# Reshaping a nanobody against a SUI1 domain

The starting design was a nanobody of 115 residues, placed against a SUI1 domain-containing protein from Sapindales. All structures and outcomes here were computed, and none was measured.

Target sequence: MVDLDVQIPSAFDPFSETKDSAPGAKGYVHLRVQQRNGKKCVTTVQGLREDFSYQKILKDLKKEFCCNGNVVQDKVMGKVLQLQGDQRMNVLNFLVKGKIVDKEQIKIHGF

Starting nanobody: QVQLVESGGALVQPGGSLRLSCAASGFTINDDYLRWYRQAPGKEREWVAGMYIRYDGISYEDSVKGRFTISRDDARNTVYLQMNSLKPEDTAVYYCNVLGDDDYWGQGTQVTVSS

Predicted complex (target, then binder):
């Protein structure tokens, strides 16, 4: 019974397309948007450098975008930022303007 | 205008230690990406260490991890590179770099590790 749907995330699964997120391939930051339970939209940010304080980054993102957000710790994917709404372009602009990530290292994924 | 002045380069024996300083003027180092680079004769300039101040990011090139430590002193507007267990292959001109609105470089300081 548990094996049928254990470890299956909700409709929100930022990792289903990311075979490049293998432990040795940390060259890219992935911006995704997905439906959550209740038809709400969530943006995820995956692949930021592990040495950064994600809480400070999240604080700035929430302030700049006037949205809710959270840091999720995944054993395989590491820390993932979650933001209310479709913030993909806002996050891209923020990361590039702040020189946190080079534009060439950012991959934006569709719906 | 932004100015960066490195100091502390010297001749040292293998296994020795040095502390490099990079003093900034014309801006306050509080939201910038601070980096140390080095260039040996006949080689390309290579990144050594970086500090992204706003988000507490600190990273090192693999060959210097555990030996070098980047730090800063806000009161002196200065970044440091503590270099321990120095090896002959660490011989280079070391450059301080600040990436803010513009990309600024110091003139470099010579480190020579030789017996």
């Amino acid at each position: 019974m548990v094996d049928l749907d254990v470890q299956i995330p909700s409709a929100f699964d930022p990792f289903s397309e990311t075979k490049d997120s293998a432990p040795g391939a940390k060259g890219y930051v992935h911006l995704r948007v997905q439906q959550r339970n209740g038809k709400k939209c969530v943006t995820t940010v995956q692949g930021l450098r592990e040495d950064f304080s994600y809480q400070k980054i999240l604080k700035d993102l929430k302030k700049e975008f006037c949205c809710n957000g959270n840091v999720v710790q995944d054993k395989v994917m590491g820390k993932v930022l979650q933001l209310q709404g479709d913030q993909r372009m806002n996050v891209l602009n923020f990361l590039v303007k702040g020189k946190i990530v080079d534009k060439e290292q950012i991959k934006i994924h569709g719906f | 205008q932004v100015q960066l002045v490195e100091s502390g380069g010297a001749l040292v024996q293998p296994g020795g230690s040095l502390r490099l300083s990079c003093a900034a003027s014309g801006f306050t180092i509080n939201d910038d990406y601070l980096r140390w680079y080095r260039q040996a004769p006949g080689k390309e300039r290579e990144w050594v260490a970086g500090m992204y101040i706003r988000y507490d990011g600190i990273s090192y090139e693999d060959s210097v991890k555990g030996r070098f430590t980047i730090s800063r002193d806000d009161a002196r507007n200065t970044v440091y590179l503590q270099m321990n267990s120095l090896k002959p292959e660490d011989t280079a001109v070391y450059y301080c770099n600040v990436l803010g609105d513009d990309d600024y470089w110091g003139q470099g300081t010579q480190v020579t590790v030789s017996s």

Numbering runs sequentially along each chain, without an antibody numbering scheme.

The nanobody leaned mainly on CDR2. Its Tyr52 and Tyr55 packed against a patch that included the target's Phe52 and Ile100, while its Arg54 and Asp56 formed salt bridges with Asp60 and Lys56 on a target helix. The binder's Tyr33, Ile58 and Ser59 hydrogen-bonded to the target loop carrying Arg49 and Asp51, and CDR3 met the target's Lys99. Each new design was made from the best so far, the current lead, and compared with it.

## 1. Y55W

The first swap, Y55W in CDR2, was predicted to weaken binding. The binder's Tyr55 had packed against the target's Phe52, Lys56, Ile57, Asp60 and Ile100, hydrogen-bonded to Asp60, and paired backbones with Ser53. With tryptophan, no reliable pose emerged. The larger ring may have fitted this closely surrounded site less well.

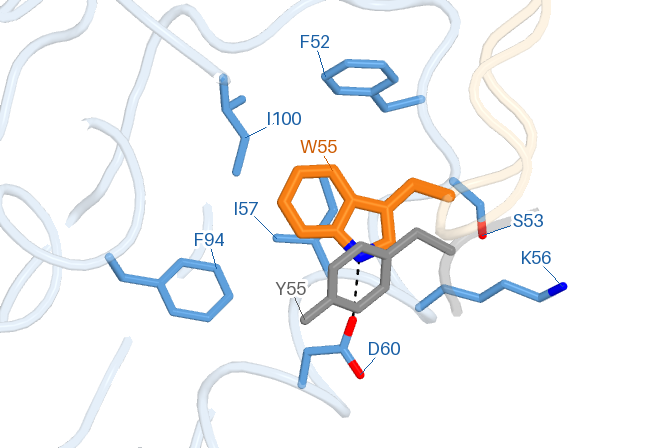
Y55W near the target's Phe52, Lys56, Ile57, Asp60 and Ile100, with the old side chain in gray, the new one in orange and target residues in blue. Here and below, any dashes link polar atoms that lie close in one sampled model; only those that persist from model to model count as bonds in the text.

## 2. L99Y

L99Y in CDR3 brought an increase in predicted binding, and this design became the current lead. Like the leucine before it, the tyrosine packed against the target's Lys99. An aromatic face can lie along the hydrocarbon part of a lysine, which may explain the gain. The pose also shifted, and the binder's Ser59 lost its hydrogen bond to the target's Arg49.

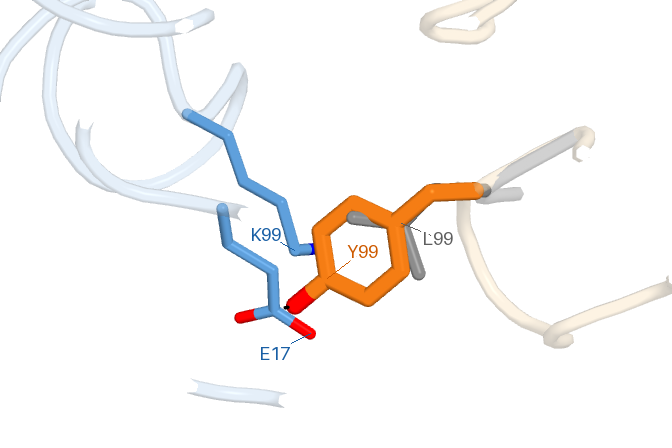
L99Y with the target's Glu17 and Lys99, the old binder laid onto the new pose.

## 3. R54H

Carrying R54H, the binder was expected to attach far less firmly. Its Arg54 in CDR2 had formed a salt bridge with the target's Asp60, and the variant found no convincing placement. Histidine is shorter and mostly uncharged at neutral pH, so it probably could not replace that pairing.

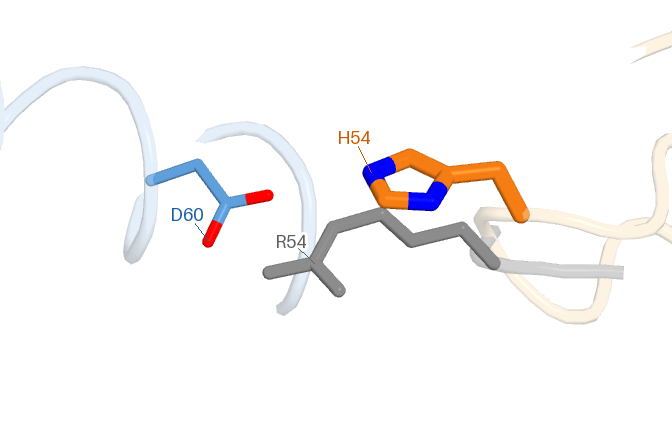
R54H beside the target's Asp60.

## 4. Y52Q and Y99F

With Y52Q and Y99F together, modelled binding suffered badly, and the pose became uncertain. The binder's Tyr52 had packed against the target's Phe52 and Ile100 and hydrogen-bonded to the Gly98 backbone. Glutamine gave up that aromatic surface, whereas phenylalanine at 99 lacked only a hydroxyl. The first swap seemed the likelier cause, but neither was tested alone.

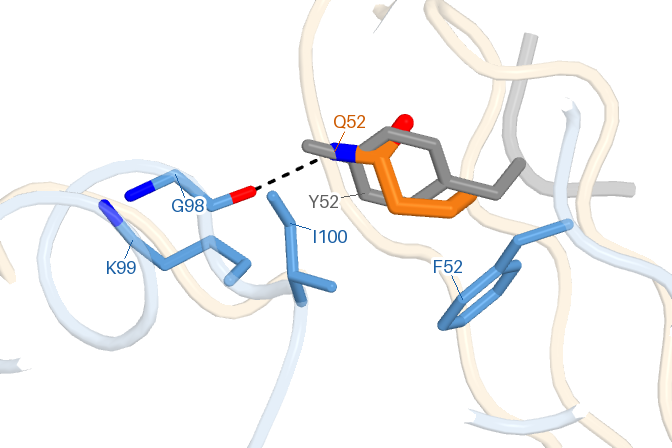
Y52Q among the target's Phe52, Gly98, Lys99 and Ile100.

## 5. D56S and G57L

The prediction for D56S with G57L was much weaker binding, with no dependable pose. Serine removed the charge that had paired the binder's Asp56 with the target's Lys56. Leucine added bulk where the binder's Gly57 had only grazed the target's Arg49, Asp51 and Phe52. Either CDR2 swap could have been responsible.

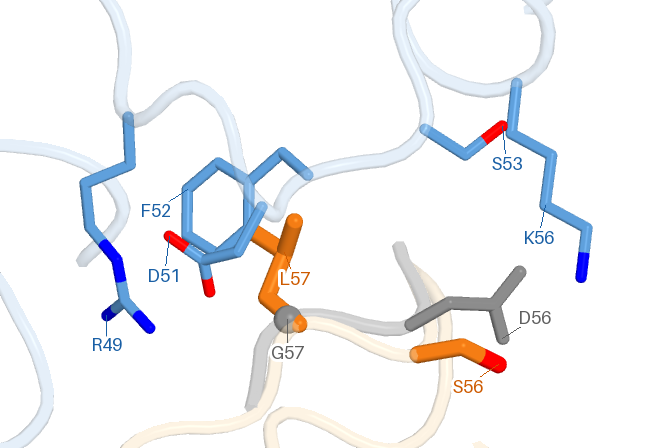
D56S and G57L laid onto the earlier pose, near the target's Arg49, Asp51, Phe52, Ser53 and Lys56.

## 6. R35F and I58K

Against the current lead, R35F with I58K came out far worse in predicted binding and had no clear placement. The binder's Arg35 in CDR1 had made no lasting target contact, and its Ile58 in CDR2 had bonded to the target's Asp51 through the backbone, which lysine could also do. The earlier contacts therefore did not explain the loss.

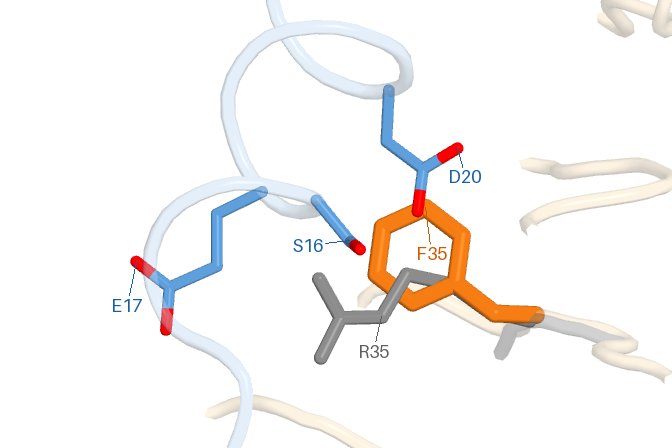
R35F laid onto the earlier pose, near the target's Ser16, Glu17 and Asp20.

## 7. R54Y

The R54Y design was predicted to bind far worse, and its pose was unresolved. Tyrosine can donate a hydrogen bond, but it has no positive charge to offer the target's Asp60. Together with the histidine result, this suggested that the binder relied on its Arg54 salt bridge.

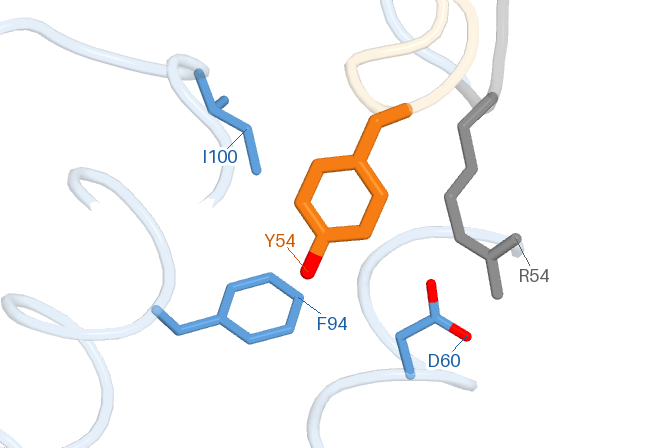
R54Y laid onto the earlier pose, near the target's Asp60, Phe94 and Ile100.

## 8. L34V and I58L

Combining L34V and I58L raised predicted binding, and both swaps joined L99Y in the current lead. The binder's position 34 in CDR1 had no steady target contact before or after, and its Leu58 kept the backbone hydrogen bond to the target's Asp51. These conservative swaps may have adjusted how the loops sat, but the contacts revealed no cause, and neither could be credited alone.

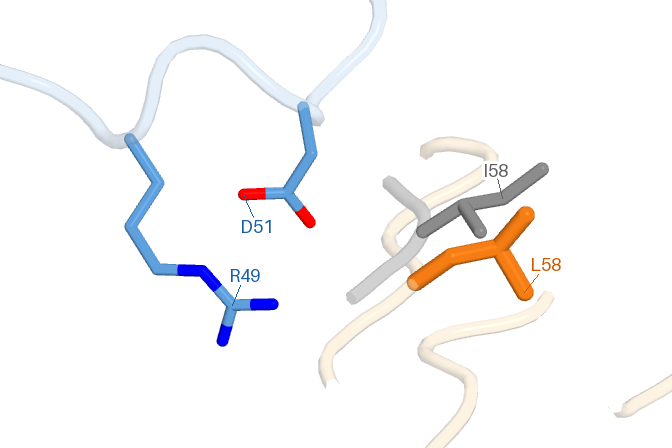
I58L beside the target's Arg49 and Asp51.

## 9. Y55W

Carrying Y55W, the updated lead was expected to hold the target less firmly. This time a pose was available to inspect. The tryptophan kept the bonds to the target's Ser53 and Asp60 and most of the packing, and it reached Phe94. However, the binder shifted: its Tyr33 stopped packing against the target's Lys99, and its Tyr52 lost the bond to the target's Gly98 backbone. Accommodating the bigger ring apparently cost contacts elsewhere.

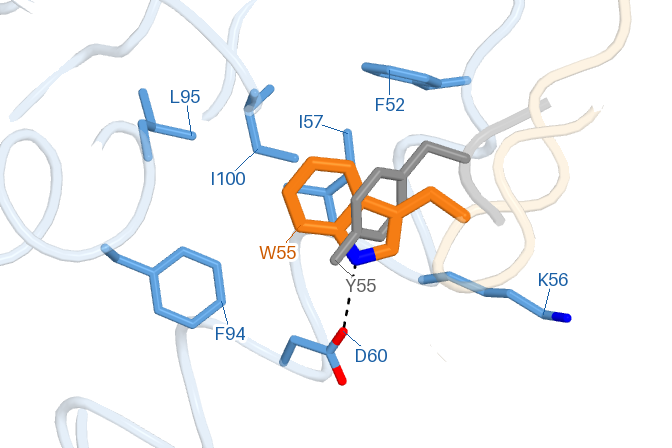
Y55W among the target's Phe52, Lys56, Ile57, Asp60, Phe94 and Ile100.

## 10. D32A

With D32A in CDR1, modelled binding improved, and the swap was carried into the current lead. Neither side chain made steady contact with the target, but the pose moved. The binder's Tyr33 gave up its packing and hydrogen bond with the target's Lys99 and regained a bond to Arg49, while the binder's Tyr55 stopped packing against the target's Phe52. The benefit was presumably indirect, perhaps through the shape of CDR1.

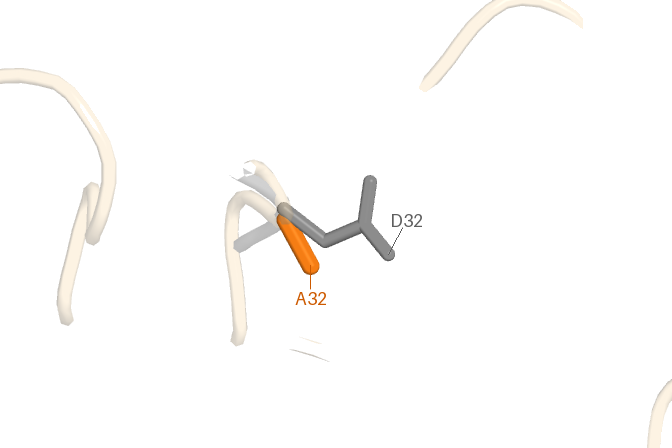
D32A, with no target residue close enough to be drawn.

## 11. Y52W and R54M

Y52W with R54M was predicted to weaken binding greatly, leaving no trustworthy pose. Tryptophan enlarged the ring that had rested on the target's Phe52 and Ile100, and removed its hydroxyl. Methionine kept a long side chain but no charge for the target's Asp60. The result agreed with the other swaps at binder position 54, so it said little about Y52W itself.

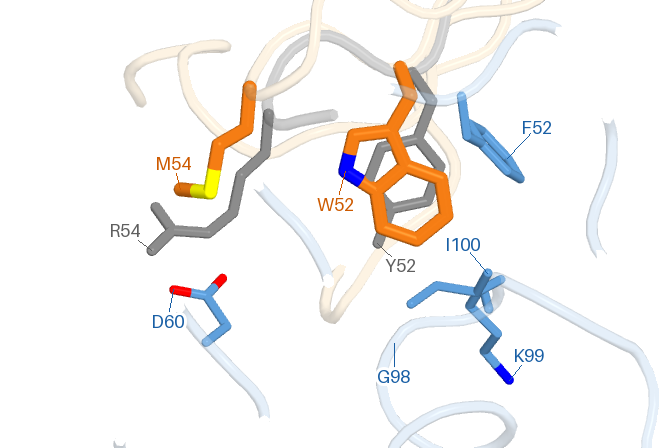
Y52W and R54M laid onto the earlier pose, near the target's Phe52, Asp60, Gly98, Lys99 and Ile100.

## 12. Y33W and L58Q

Y33W with L58Q fell far below the current lead in predicted binding. The binder's Trp33 traded a hydrogen bond to the target's Arg49 for packing against Arg49 and Phe52 and a bond to the Lys99 backbone. The binder's Gln58 made backbone bonds with the target's Arg49 and Asp51, and its Tyr55 met the target's Phe52 again.

Meanwhile, the binder's Ser59, which had recovered its bond to the target's Arg49, lost it once more. The binder's Asp56 stopped packing against the target's Lys56, and its Arg72 came close to that like-charged lysine. These costs may have outweighed the new contacts, though neither swap could be singled out.

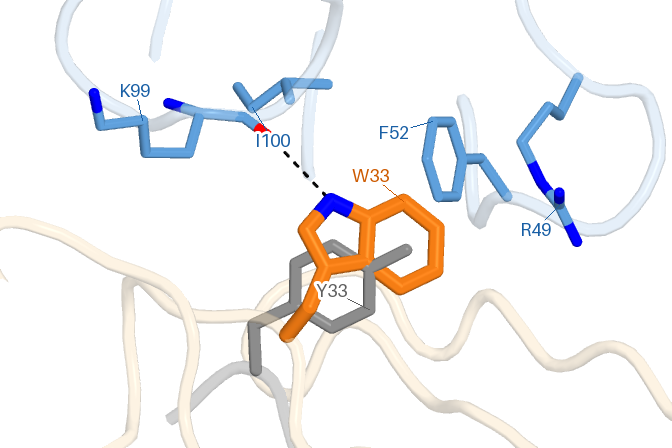
Y33W beside the target's Arg49, Phe52, Lys99 and Ile100.

## 13. Y55R

The Y55R design was expected to bind far worse, and no settled pose was found. Arginine might in principle pair with the target's Asp60, but it replaced a ring that had packed against Ile57 and Ile100, and brought positive charge near Lys56. This partly hydrophobic site seemed a poor home for a flexible, charged side chain.

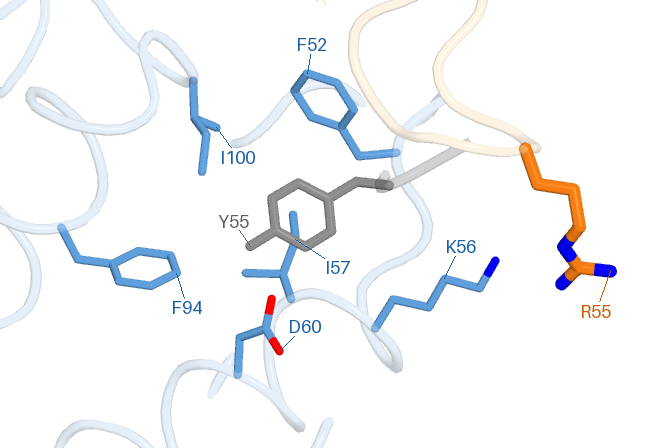
Y55R laid onto the earlier pose, near the target's Lys56, Ile57, Asp60 and Ile100.

## 14. G57N

G57N caused a large drop in predicted binding. Where glycine had made only glancing contact, asparagine hydrogen-bonded to the target's Asp51 and packed against Phe52. But the pose shifted, and the binder's Leu58 lost its backbone bond to Asp51. The binder's Tyr99 moved from the target's Lys99 to Val101 and Asp102, leaving the binder's Val98 against that lysine. As the earlier leucine design had hinted, this position probably needed glycine's small size or backbone freedom.

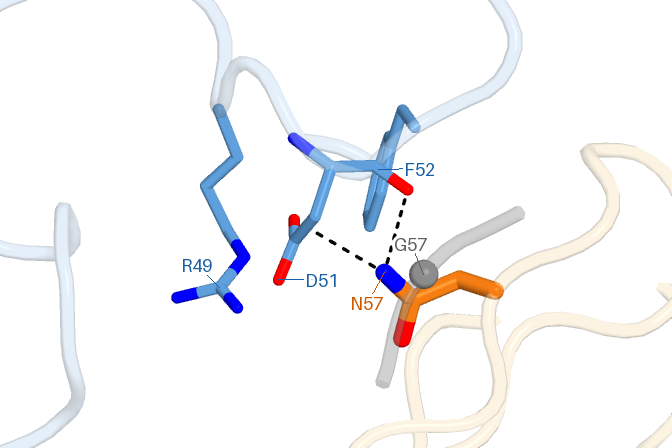
G57N beside the target's Arg49, Asp51 and Phe52.

## 15. Y55D

Carrying Y55D, the binder was predicted to attach much more weakly and had no credible placement. Aspartate removed the ring that had packed against the target's Ile57 and Ile100 and put a negative charge near its Asp60. Lost packing and repulsion were both plausible causes.

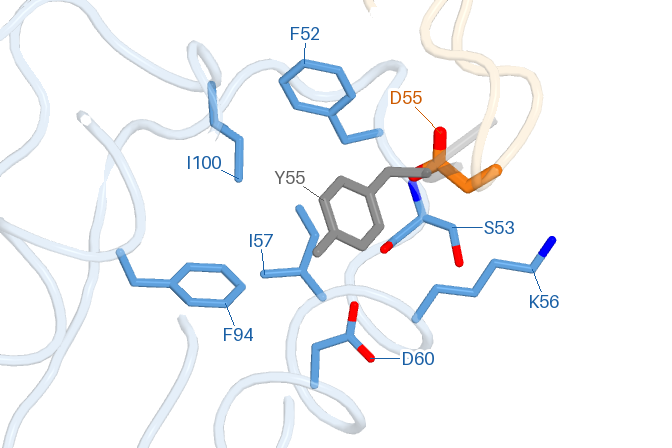
Y55D laid onto the earlier pose, near the target's Lys56, Ile57, Asp60 and Ile100.

## 16. D56G

With D56G, computed binding suffered heavily, and the pose could not be pinned down. The binder's Asp56 had packed against the target's Ser53 and Lys56 and formed a salt bridge with the latter. Glycine offered neither interaction and may also have loosened CDR2. Unlike the earlier serine design, this one isolated the position, supporting a role for the aspartate.

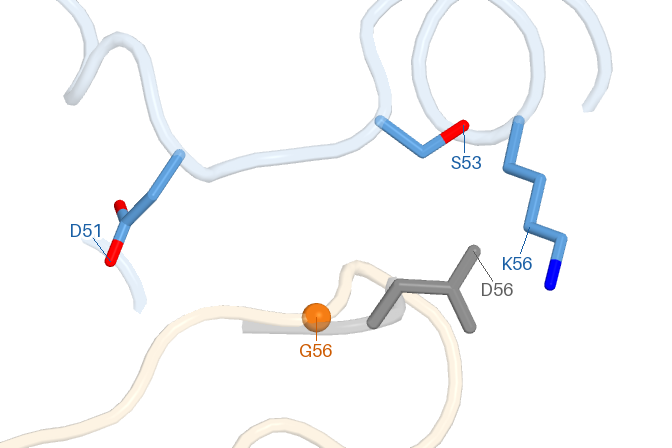
D56G near the target's Asp51, Ser53 and Lys56.

## The final design

Design 10 was the best overall, carrying D32A, L34V, I58L and L99Y. Its predicted binding was far better than that of the starting design, and its interface was modelled with confidence. The central CDR2 residues were unchanged, and the binder's framework Trp47 packed against the target's Ser21, Ala22 and Pro23.

Final nanobody: QVQLVESGGALVQPGGSLRLSCAASGFTINDAYVRWYRQAPGKEREWVAGMYIRYDGLSYEDSVKGRFTISRDDARNTVYLQMNSLKPEDTAVYYCNVYGDDDYWGQGTQVTVSS

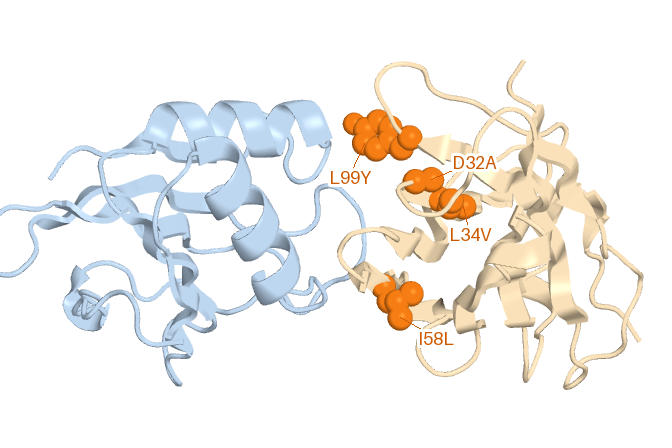
The whole final complex, with the target in pale blue, the binder in pale orange and side chains that differ from the start as orange spheres.

## What this target wants

The predictions favor a CDR2 that matches both charges on the target helix, with arginine at binder position 54 for Asp60 and aspartate at 56 for Lys56. Between them, they favor tyrosine at 55, which packs against the target's Ile57 and Ile100 while bonding to Asp60, followed by glycine at 57. The binder's Tyr52 and Tyr33 also appear worth keeping, although they were only replaced alongside other swaps.

Around this core, the predictions favor tyrosine at binder position 99 against the target's Lys99, alanine at 32, and valine at 34 together with leucine at 58, whose backbone bonds to the target's Asp51. They argue against neutralizing either salt bridge, putting a larger ring or a charge at 55, or adding a side chain at 57. Extra local contacts did not improve predicted binding when established ones nearby were lost.